Biochemist: The target is 8-oxo-dGTP diphosphatase: MKTINVVAAIIVSEDRKIFATQRGYGDYKGWWEFPGGKIEEGESKEEALKREILEELACPISVDRFFDSIDYDYPKFHLHMDCFLCSLEGKEPSLVEHMSAKWLSVSELDDVKWLEADLSIIEKLKREH

The starting minibinder is: SEEERRDVRRLIERKVRVLGDFLGGAMAAKGISLADFQRELGAATDMDEARRIARRYRKAAEQ

Here is the predicted structure of the unmutated complex.
């Protein structure tokens, strides 16, 4: 079983809202996730995350701290995902690959249909924020 | 499927516009043609290809 290592950004605004994105294509189109992607050869986790957010949202971010990891079994691979709290560096996100996005307060996190793999992160956010 | 191909086409066209705006200044500073970026990226047929093209241009603009 192959393990795919990904990083994900929990982008938090100054008024403490969390940026959620809706997949625009492929398997799970229409499901909501934290933006991110695979760590490439030679990248640190921070480098991979900043690169993925530039590619997916066309905005720079600061990677503030590690939040949590998840391990999730898909039919053909194991997902290991490291999630980081991030801040915007001046520019608002622009949608490139996602079909929609929302800024959600903690009380609004259940207003969207999250990928199953992300649910433990959602529950931790509700407990800690 | 036909729906998936249409979705991918729409997203690639958006990628051309949004990333062209985002990278345009950095590309111009390095003498990298925005028109070449738009043409090459717009011709991509799947998201993996589109990501590879966009990344190549971004890296060239950042060197």
């Amino acid at each position: 079983m192959k393990t795919i290592n990904v990083v994900a950004a929990i982008i938090v605004s100054e008024d403490r809202k969390i940026f959620a994105t809706q997949r625009g294509y492929g398997d799970y189109k229409g499901w909501w996730e934290f933006p991110g992607g695979k760590i490439e050869e030679g990248e640190s986790k921070e480098e991979a995350l900043k690169r993925e957010i530039l590619e997916e949202l066309a905005c720079p971010i600061s990677v503030d701290r590690f939040f949590d990891s998840i391990d999730y079994d898909y039919p053909k691979f194991h997902l290991h995902m490291d999630c980081f709290l991030c801040s915007l560096e001046g520019k608002e996100p622009s949608l490139v690959e996602h079909m929609s996005a929302k800024w959600l307060s903690v009380s609004e996190l259940d207003d969207v249909k999250w990928l199953e793999a992300d649910l433990s992160i959602i529950e931790k956010l509700k407990r800690e924020h | 499927s036909e729906e998936e191909r249409r979705d991918v086409r729409r997203l690639i066209e958006r990628k051309v516009r949004v990333l062209g705006d985002f990278l345009g200044g950095a590309m111009a500073a390095k003498g990298i043609s925005l028109a070449d970026f738009q043409r090459e990226l717009g011709a991509a047929t799947d998201m993996d290809e589109a990501r590879r093209i966009a990344r190549r241009y971004r890296k060239a603009a950042e060197q």

Structural biologist: All structures and effects on binding here are computed predictions, presumably reasonable but not measured.

Biochemist: The binder's E3 forms a salt bridge with the target's K29. Is E3→D worth synthesizing for tighter binding?

Structural biologist: Probably not; predicted binding is unchanged. The shorter aspartate loses the bridge, which seems dispensable. Only improvements carry forward, so the starting sequence remains the working design.

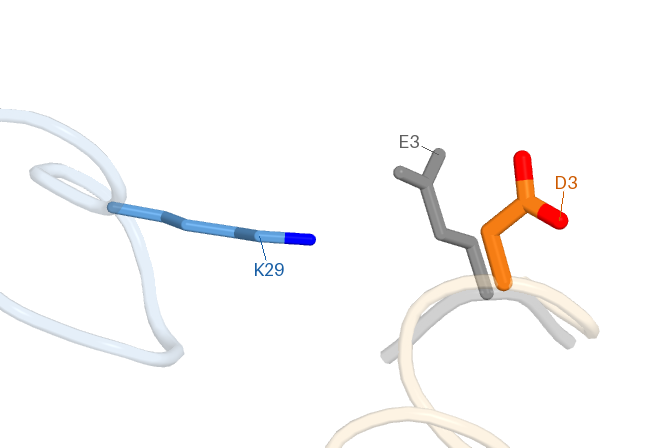
E3→D beside target K29, with the old side chain gray, the new one orange and target residues blue. Dashes in these pictures mark polar contacts in a single prediction; the text goes by what most predictions agree on, which may be fewer bonds.

Biochemist: Binder L11 rests against the target's G24, Y25 and E97. Does L11→G make a worse binder?

Structural biologist: No, it should bind about the same. Glycine only grazes target V96, so leucine's packing apparently adds little.

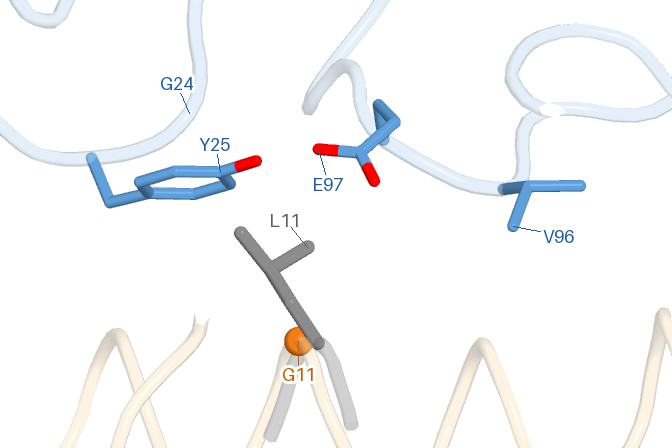
L11→G with target G24, Y25, V96 and E97.

Biochemist: Binder D7 lies against target K29 and pairs with its charge. Does D7→Y improve, impair or maintain binding?

Structural biologist: It likely impairs it. Tyrosine touches K29 and hydrogen-bonds to the target's G24 backbone, but the binder's salt bridges from positions 3 and 7 both disappear, which may outweigh that gain.

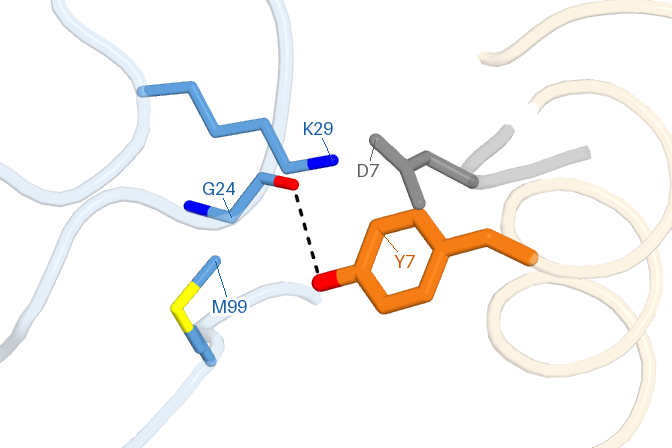
D7→Y with target G24, K29 and M99.

Biochemist: Binder K15 touches the target's V96 and forms a salt bridge with its E97. Is binding better or worse with K15→M?

Structural biologist: Neither, by prediction. Methionine keeps the V96 contact without the bridge, suggesting that positive charge is optional here.

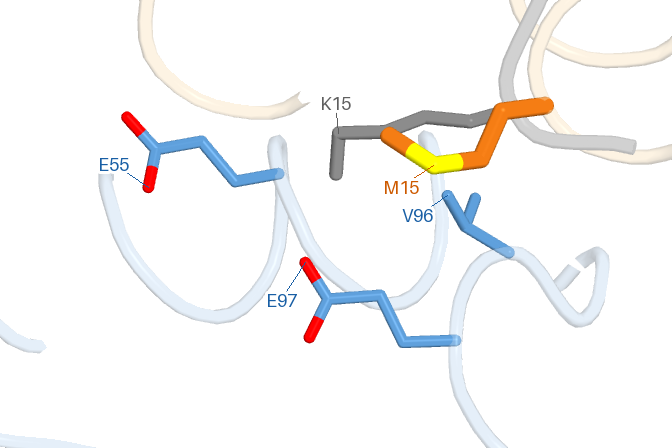
K15→M with target E55, V96 and E97.

Biochemist: Is K15→Y, replacing that same lysine against target V96 and E97, worth making?

Structural biologist: No, it is predicted to bind far worse. No reliable bound arrangement emerges, so I can only guess that a rigid ring fits badly where a flexible chain lay.

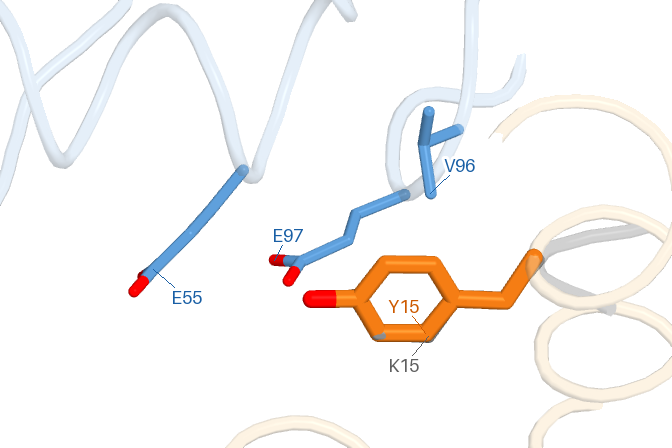
K15→Y with target E55, V96 and E97.

Biochemist: In the binder's third helix, R51 hydrogen-bonds to target Y25 and pairs with target E97. Is the binder worse after R51→Q?

Structural biologist: Yes, predicted binding is weaker. Glutamine hydrogen-bonds to target E55 instead, and probably lacks the reach and charge to link the two target loops.

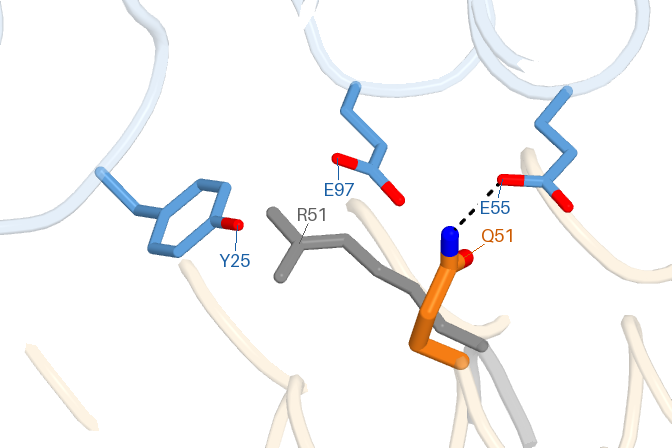
Binder R51→Q with target Y25, E55 and E97.

Biochemist: Back at the binder lysine touching target V96 and E97, what do you estimate for K15→E?

Structural biologist: It likely impairs binding severely. The binder cannot be placed with confidence, but repulsion between the new glutamate and E97 is a plausible cause.

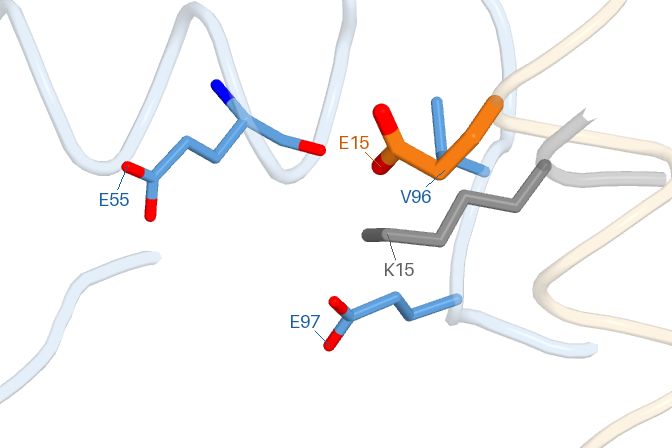
K15→E laid onto the working design's pose, with target E55, V96 and E97.

Biochemist: Binder R55 forms salt bridges with target E40 and E55, while touching the target's own positively charged R51. Better or worse with R55→P?

Structural biologist: Worse, in the prediction. Proline touches E55 but makes neither bridge, and it may distort the third helix. New salt bridges elsewhere apparently fail to compensate.

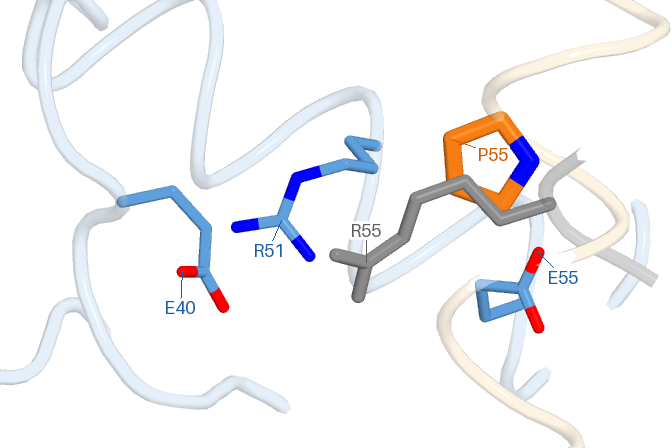
Binder R55→P with target E40, R51 and E55.

Biochemist: Binder L19 leans on target V96. Would L19→M be worth synthesizing?

Structural biologist: Probably not; modelled binding stays level. Methionine covers V96 too, so either hydrophobic chain seems to serve.

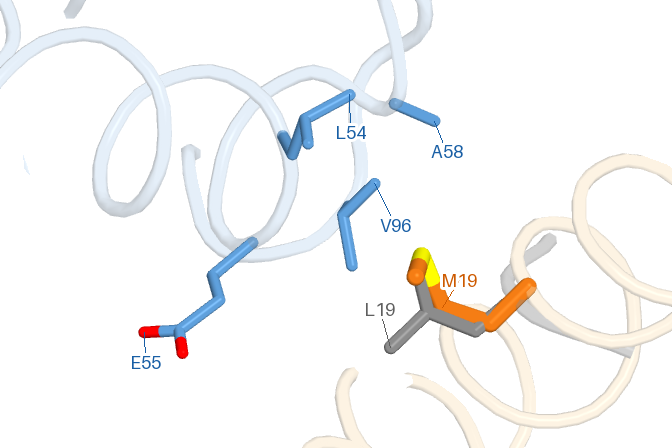
L19→M with target L54, E55, A58 and V96.

Biochemist: Does K15→R, again at the lysine contacting target V96 and E97, weaken the binder?

Structural biologist: No, expected binding is about the same. Arginine preserves both the packing and the salt bridge. Like lysine and methionine, it is long, flexible and not acidic, which may be what this site needs.

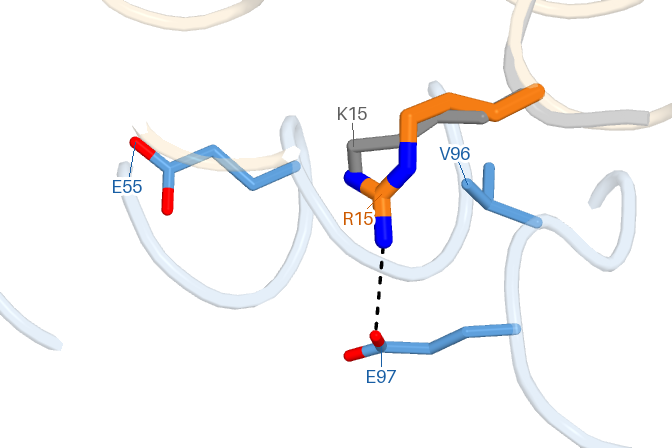
K15→R with target E55, V96 and E97.

Biochemist: Binder R14 touches target V96 and hydrogen-bonds to the backbone of target H98. How would R14→Y affect binding?

Structural biologist: It likely impairs it. Tyrosine settles against target L95 without that hydrogen bond, suggesting that packing alone is a poor substitute on this loop.

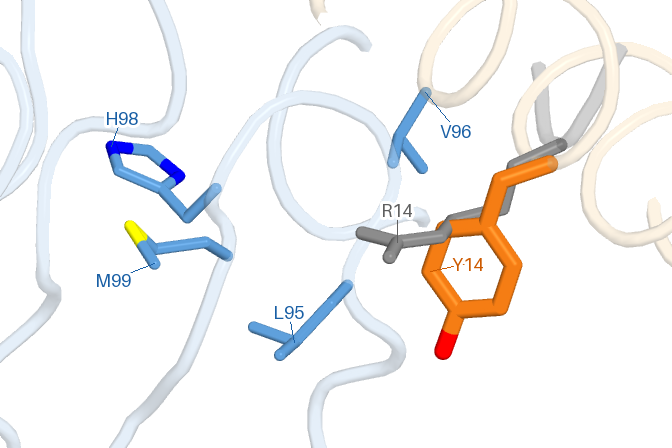
R14→Y with target L95, V96, H98 and M99.

Biochemist: Binder F22 sits against the target's L54, A58 and K91. Does F22→E leave binding better or worse?

Structural biologist: Neither; it is computed to be about equal. Glutamate retains only the A58 contact while polar contacts shift elsewhere, so the ring appears inessential.

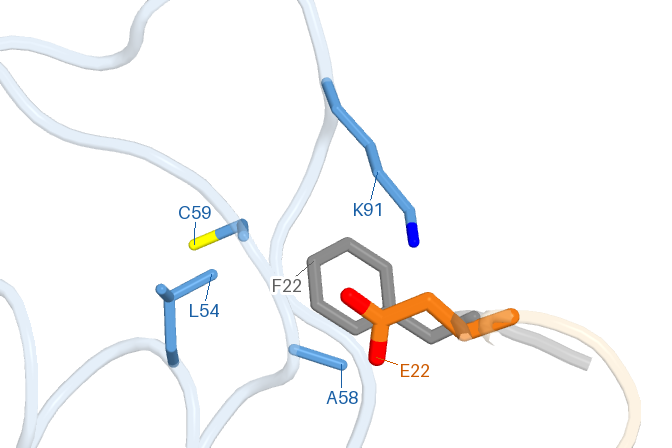
F22→E with target L54, A58, C59 and K91.

Biochemist: And is F22→V, on that same target patch of L54, A58 and K91, worth making?

Structural biologist: No, it is expected to bind worse. Valine hardly reaches A58 and K91. Contacts don't clearly explain why glutamate fares better, though valine's short, beta-branched side chain is generally less suited to a helix.

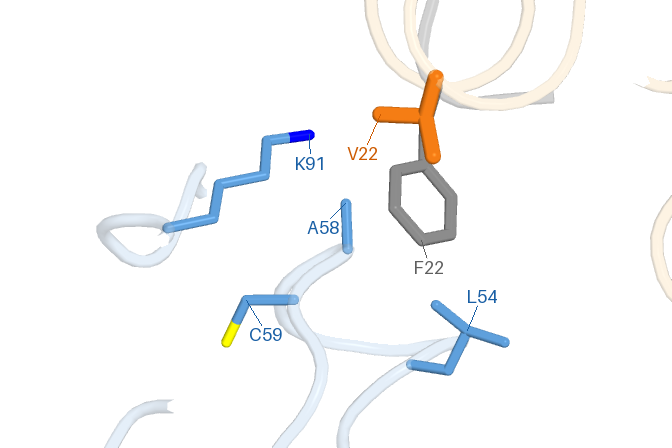
F22→V with target L54, A58, C59 and K91.

Biochemist: Binder V18 contacts target V96. Is V18→K worse than the working design?

Structural biologist: Yes, by prediction, although lysine touches the target's L95 and V96 and hydrogen-bonds to its S94 and L95 backbone. Partly burying a charge may cost more than those bonds repay.

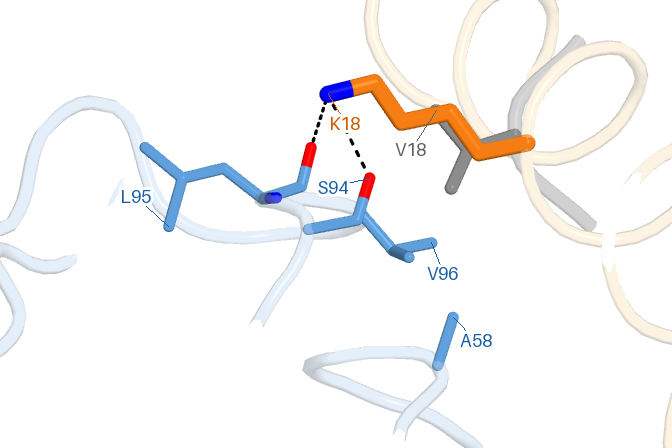
V18→K with target A58, S94, L95 and V96.

Biochemist: Binder E4 only brushes target G26. Does E4→Y improve, impair or maintain binding?

Structural biologist: It likely improves it. Tyrosine lies against the target's Y25 and G26, and binder D7 now touches Y25 too. The broad ring probably helps by covering more of that loop. This mutation joins the working design.

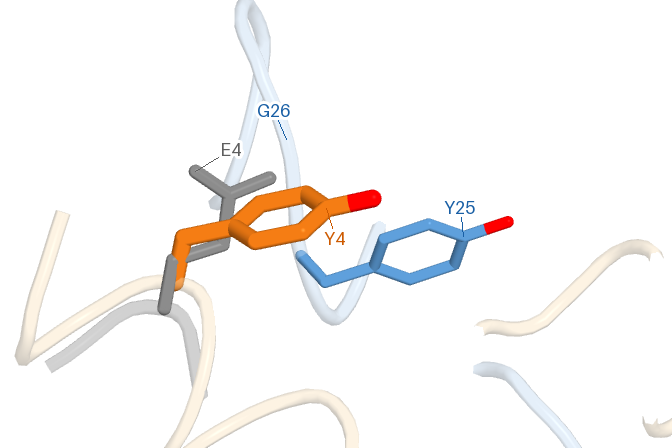
E4→Y with target Y25 and G26.

Biochemist: Binder M47 touches target Y25 and E97. With Y4 in place, is M47→L better or worse?

Structural biologist: Neither; predicted binding is about equal, so M47 stays. Leucine gives up E97 but keeps Y25, perhaps the more useful partner for a hydrophobic chain.

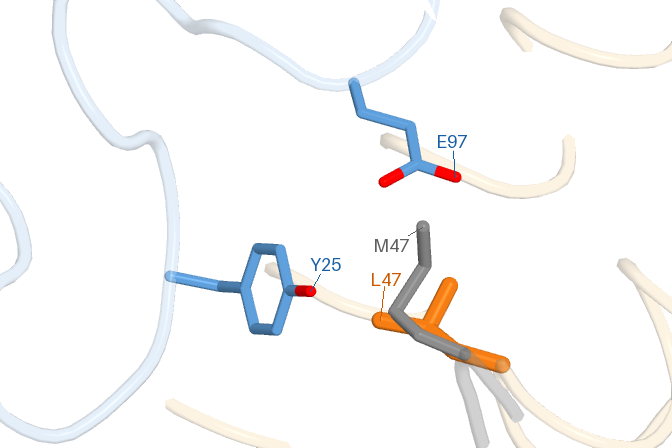
M47→L with target Y25 and E97.

Biochemist: Binder R14 still meets target V96 and the H98 backbone. Is R14→Q worth synthesizing?

Structural biologist: Yes, it is predicted to bind far better and enters the working design. Glutamine hydrogen-bonds to the backbone at both target L95 and H98, while binder V18 gains contact with target S94 and L95. An amide can both donate and accept hydrogen bonds, which probably suits this loop's backbone.

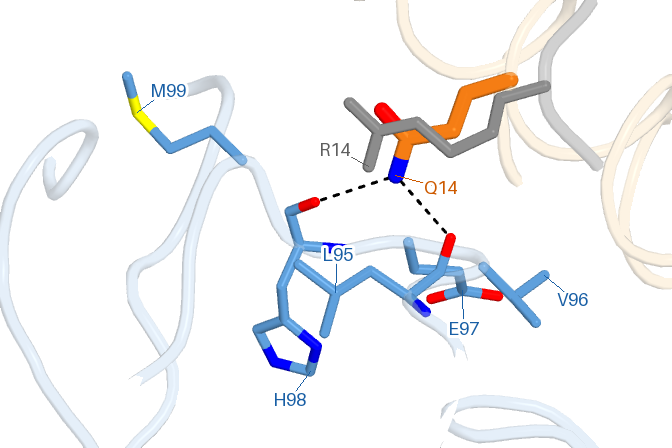
R14→Q with target L95, V96, E97, H98 and M99.

Biochemist: With that glutamine holding the target's L95 and H98 backbone, does Q14→D make a worse binder?

Structural biologist: Yes, modelled binding weakens, so Q14 stays. Aspartate finds no lasting contact, and binder V18 loses its added packing. Aspartate is probably too short, and its charged side chain cannot donate a hydrogen bond.

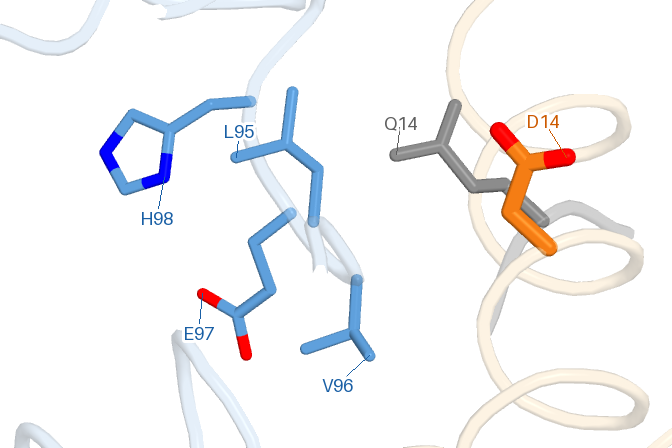
Q14→D with target L95, V96, E97 and H98.

Biochemist: Binder D7 now touches target Y25 as well as pairing with target K29. What do you estimate for D7→Y in this round?

Structural biologist: It likely impairs binding greatly, so D7 stays. Tyrosine again bonds to the target's G24 backbone and touches K29, and both salt bridges to K29 vanish. Binder Y4 also loses its hold on target Y25 and G26, which may explain the larger penalty this time.

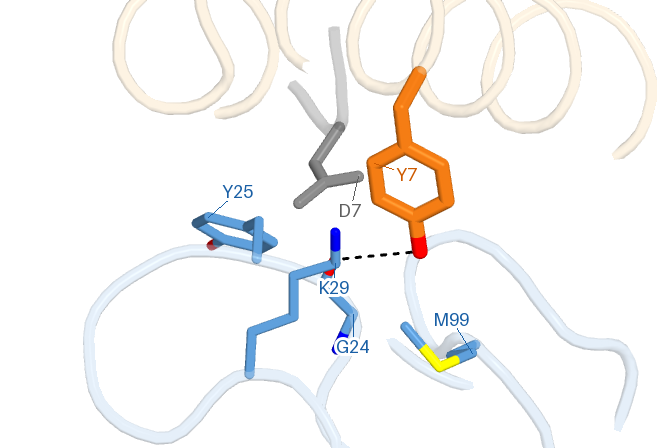
D7→Y with target G24, Y25, K29 and M99.

Biochemist: Which design comes out best overall?

Structural biologist: The one carrying E4→Y and R14→Q, with a confidently modelled interface and far better predicted binding than the start: SEEYRRDVRRLIEQKVRVLGDFLGGAMAAKGISLADFQRELGAATDMDEARRIARRYRKAAEQ

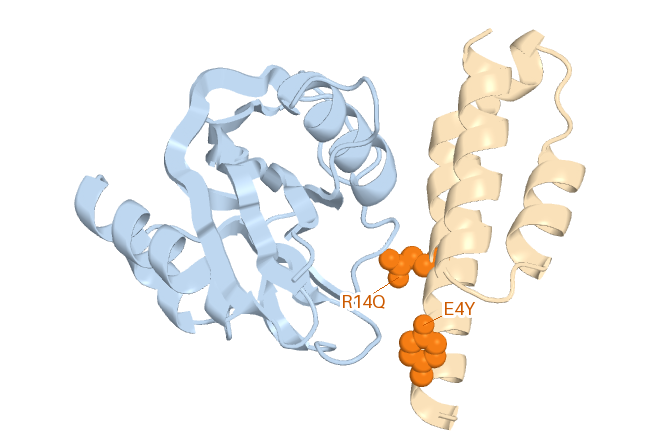
The whole final complex, with the target pale blue, the binder pale orange and the binder's Y4 and Q14 side chains as orange spheres.

Biochemist: What does this target want from a binder?

Structural biologist: The predictions favor a first helix that grips two target loops. For the loop from G24 to K29, they favor tyrosine at binder position 4 for packing and aspartate at 7 for the salt bridge. For the loop from S94 to H98, they favor glutamine at 14 to bond with the backbone, a small hydrophobic valine at 18, and a long, flexible lysine, arginine or methionine at 15. In the third helix, they favor arginines at 51 and 55, facing the target's glutamates.

Binder positions 3, 11, 19 and 47 each tolerate the one replacement tried, and 22 accepts glutamate. The predictions argue against tyrosine at 7, 14 or 15, acidic residues at 14 or 15, lysine at 18, valine at 22, glutamine at 51 and proline at 55.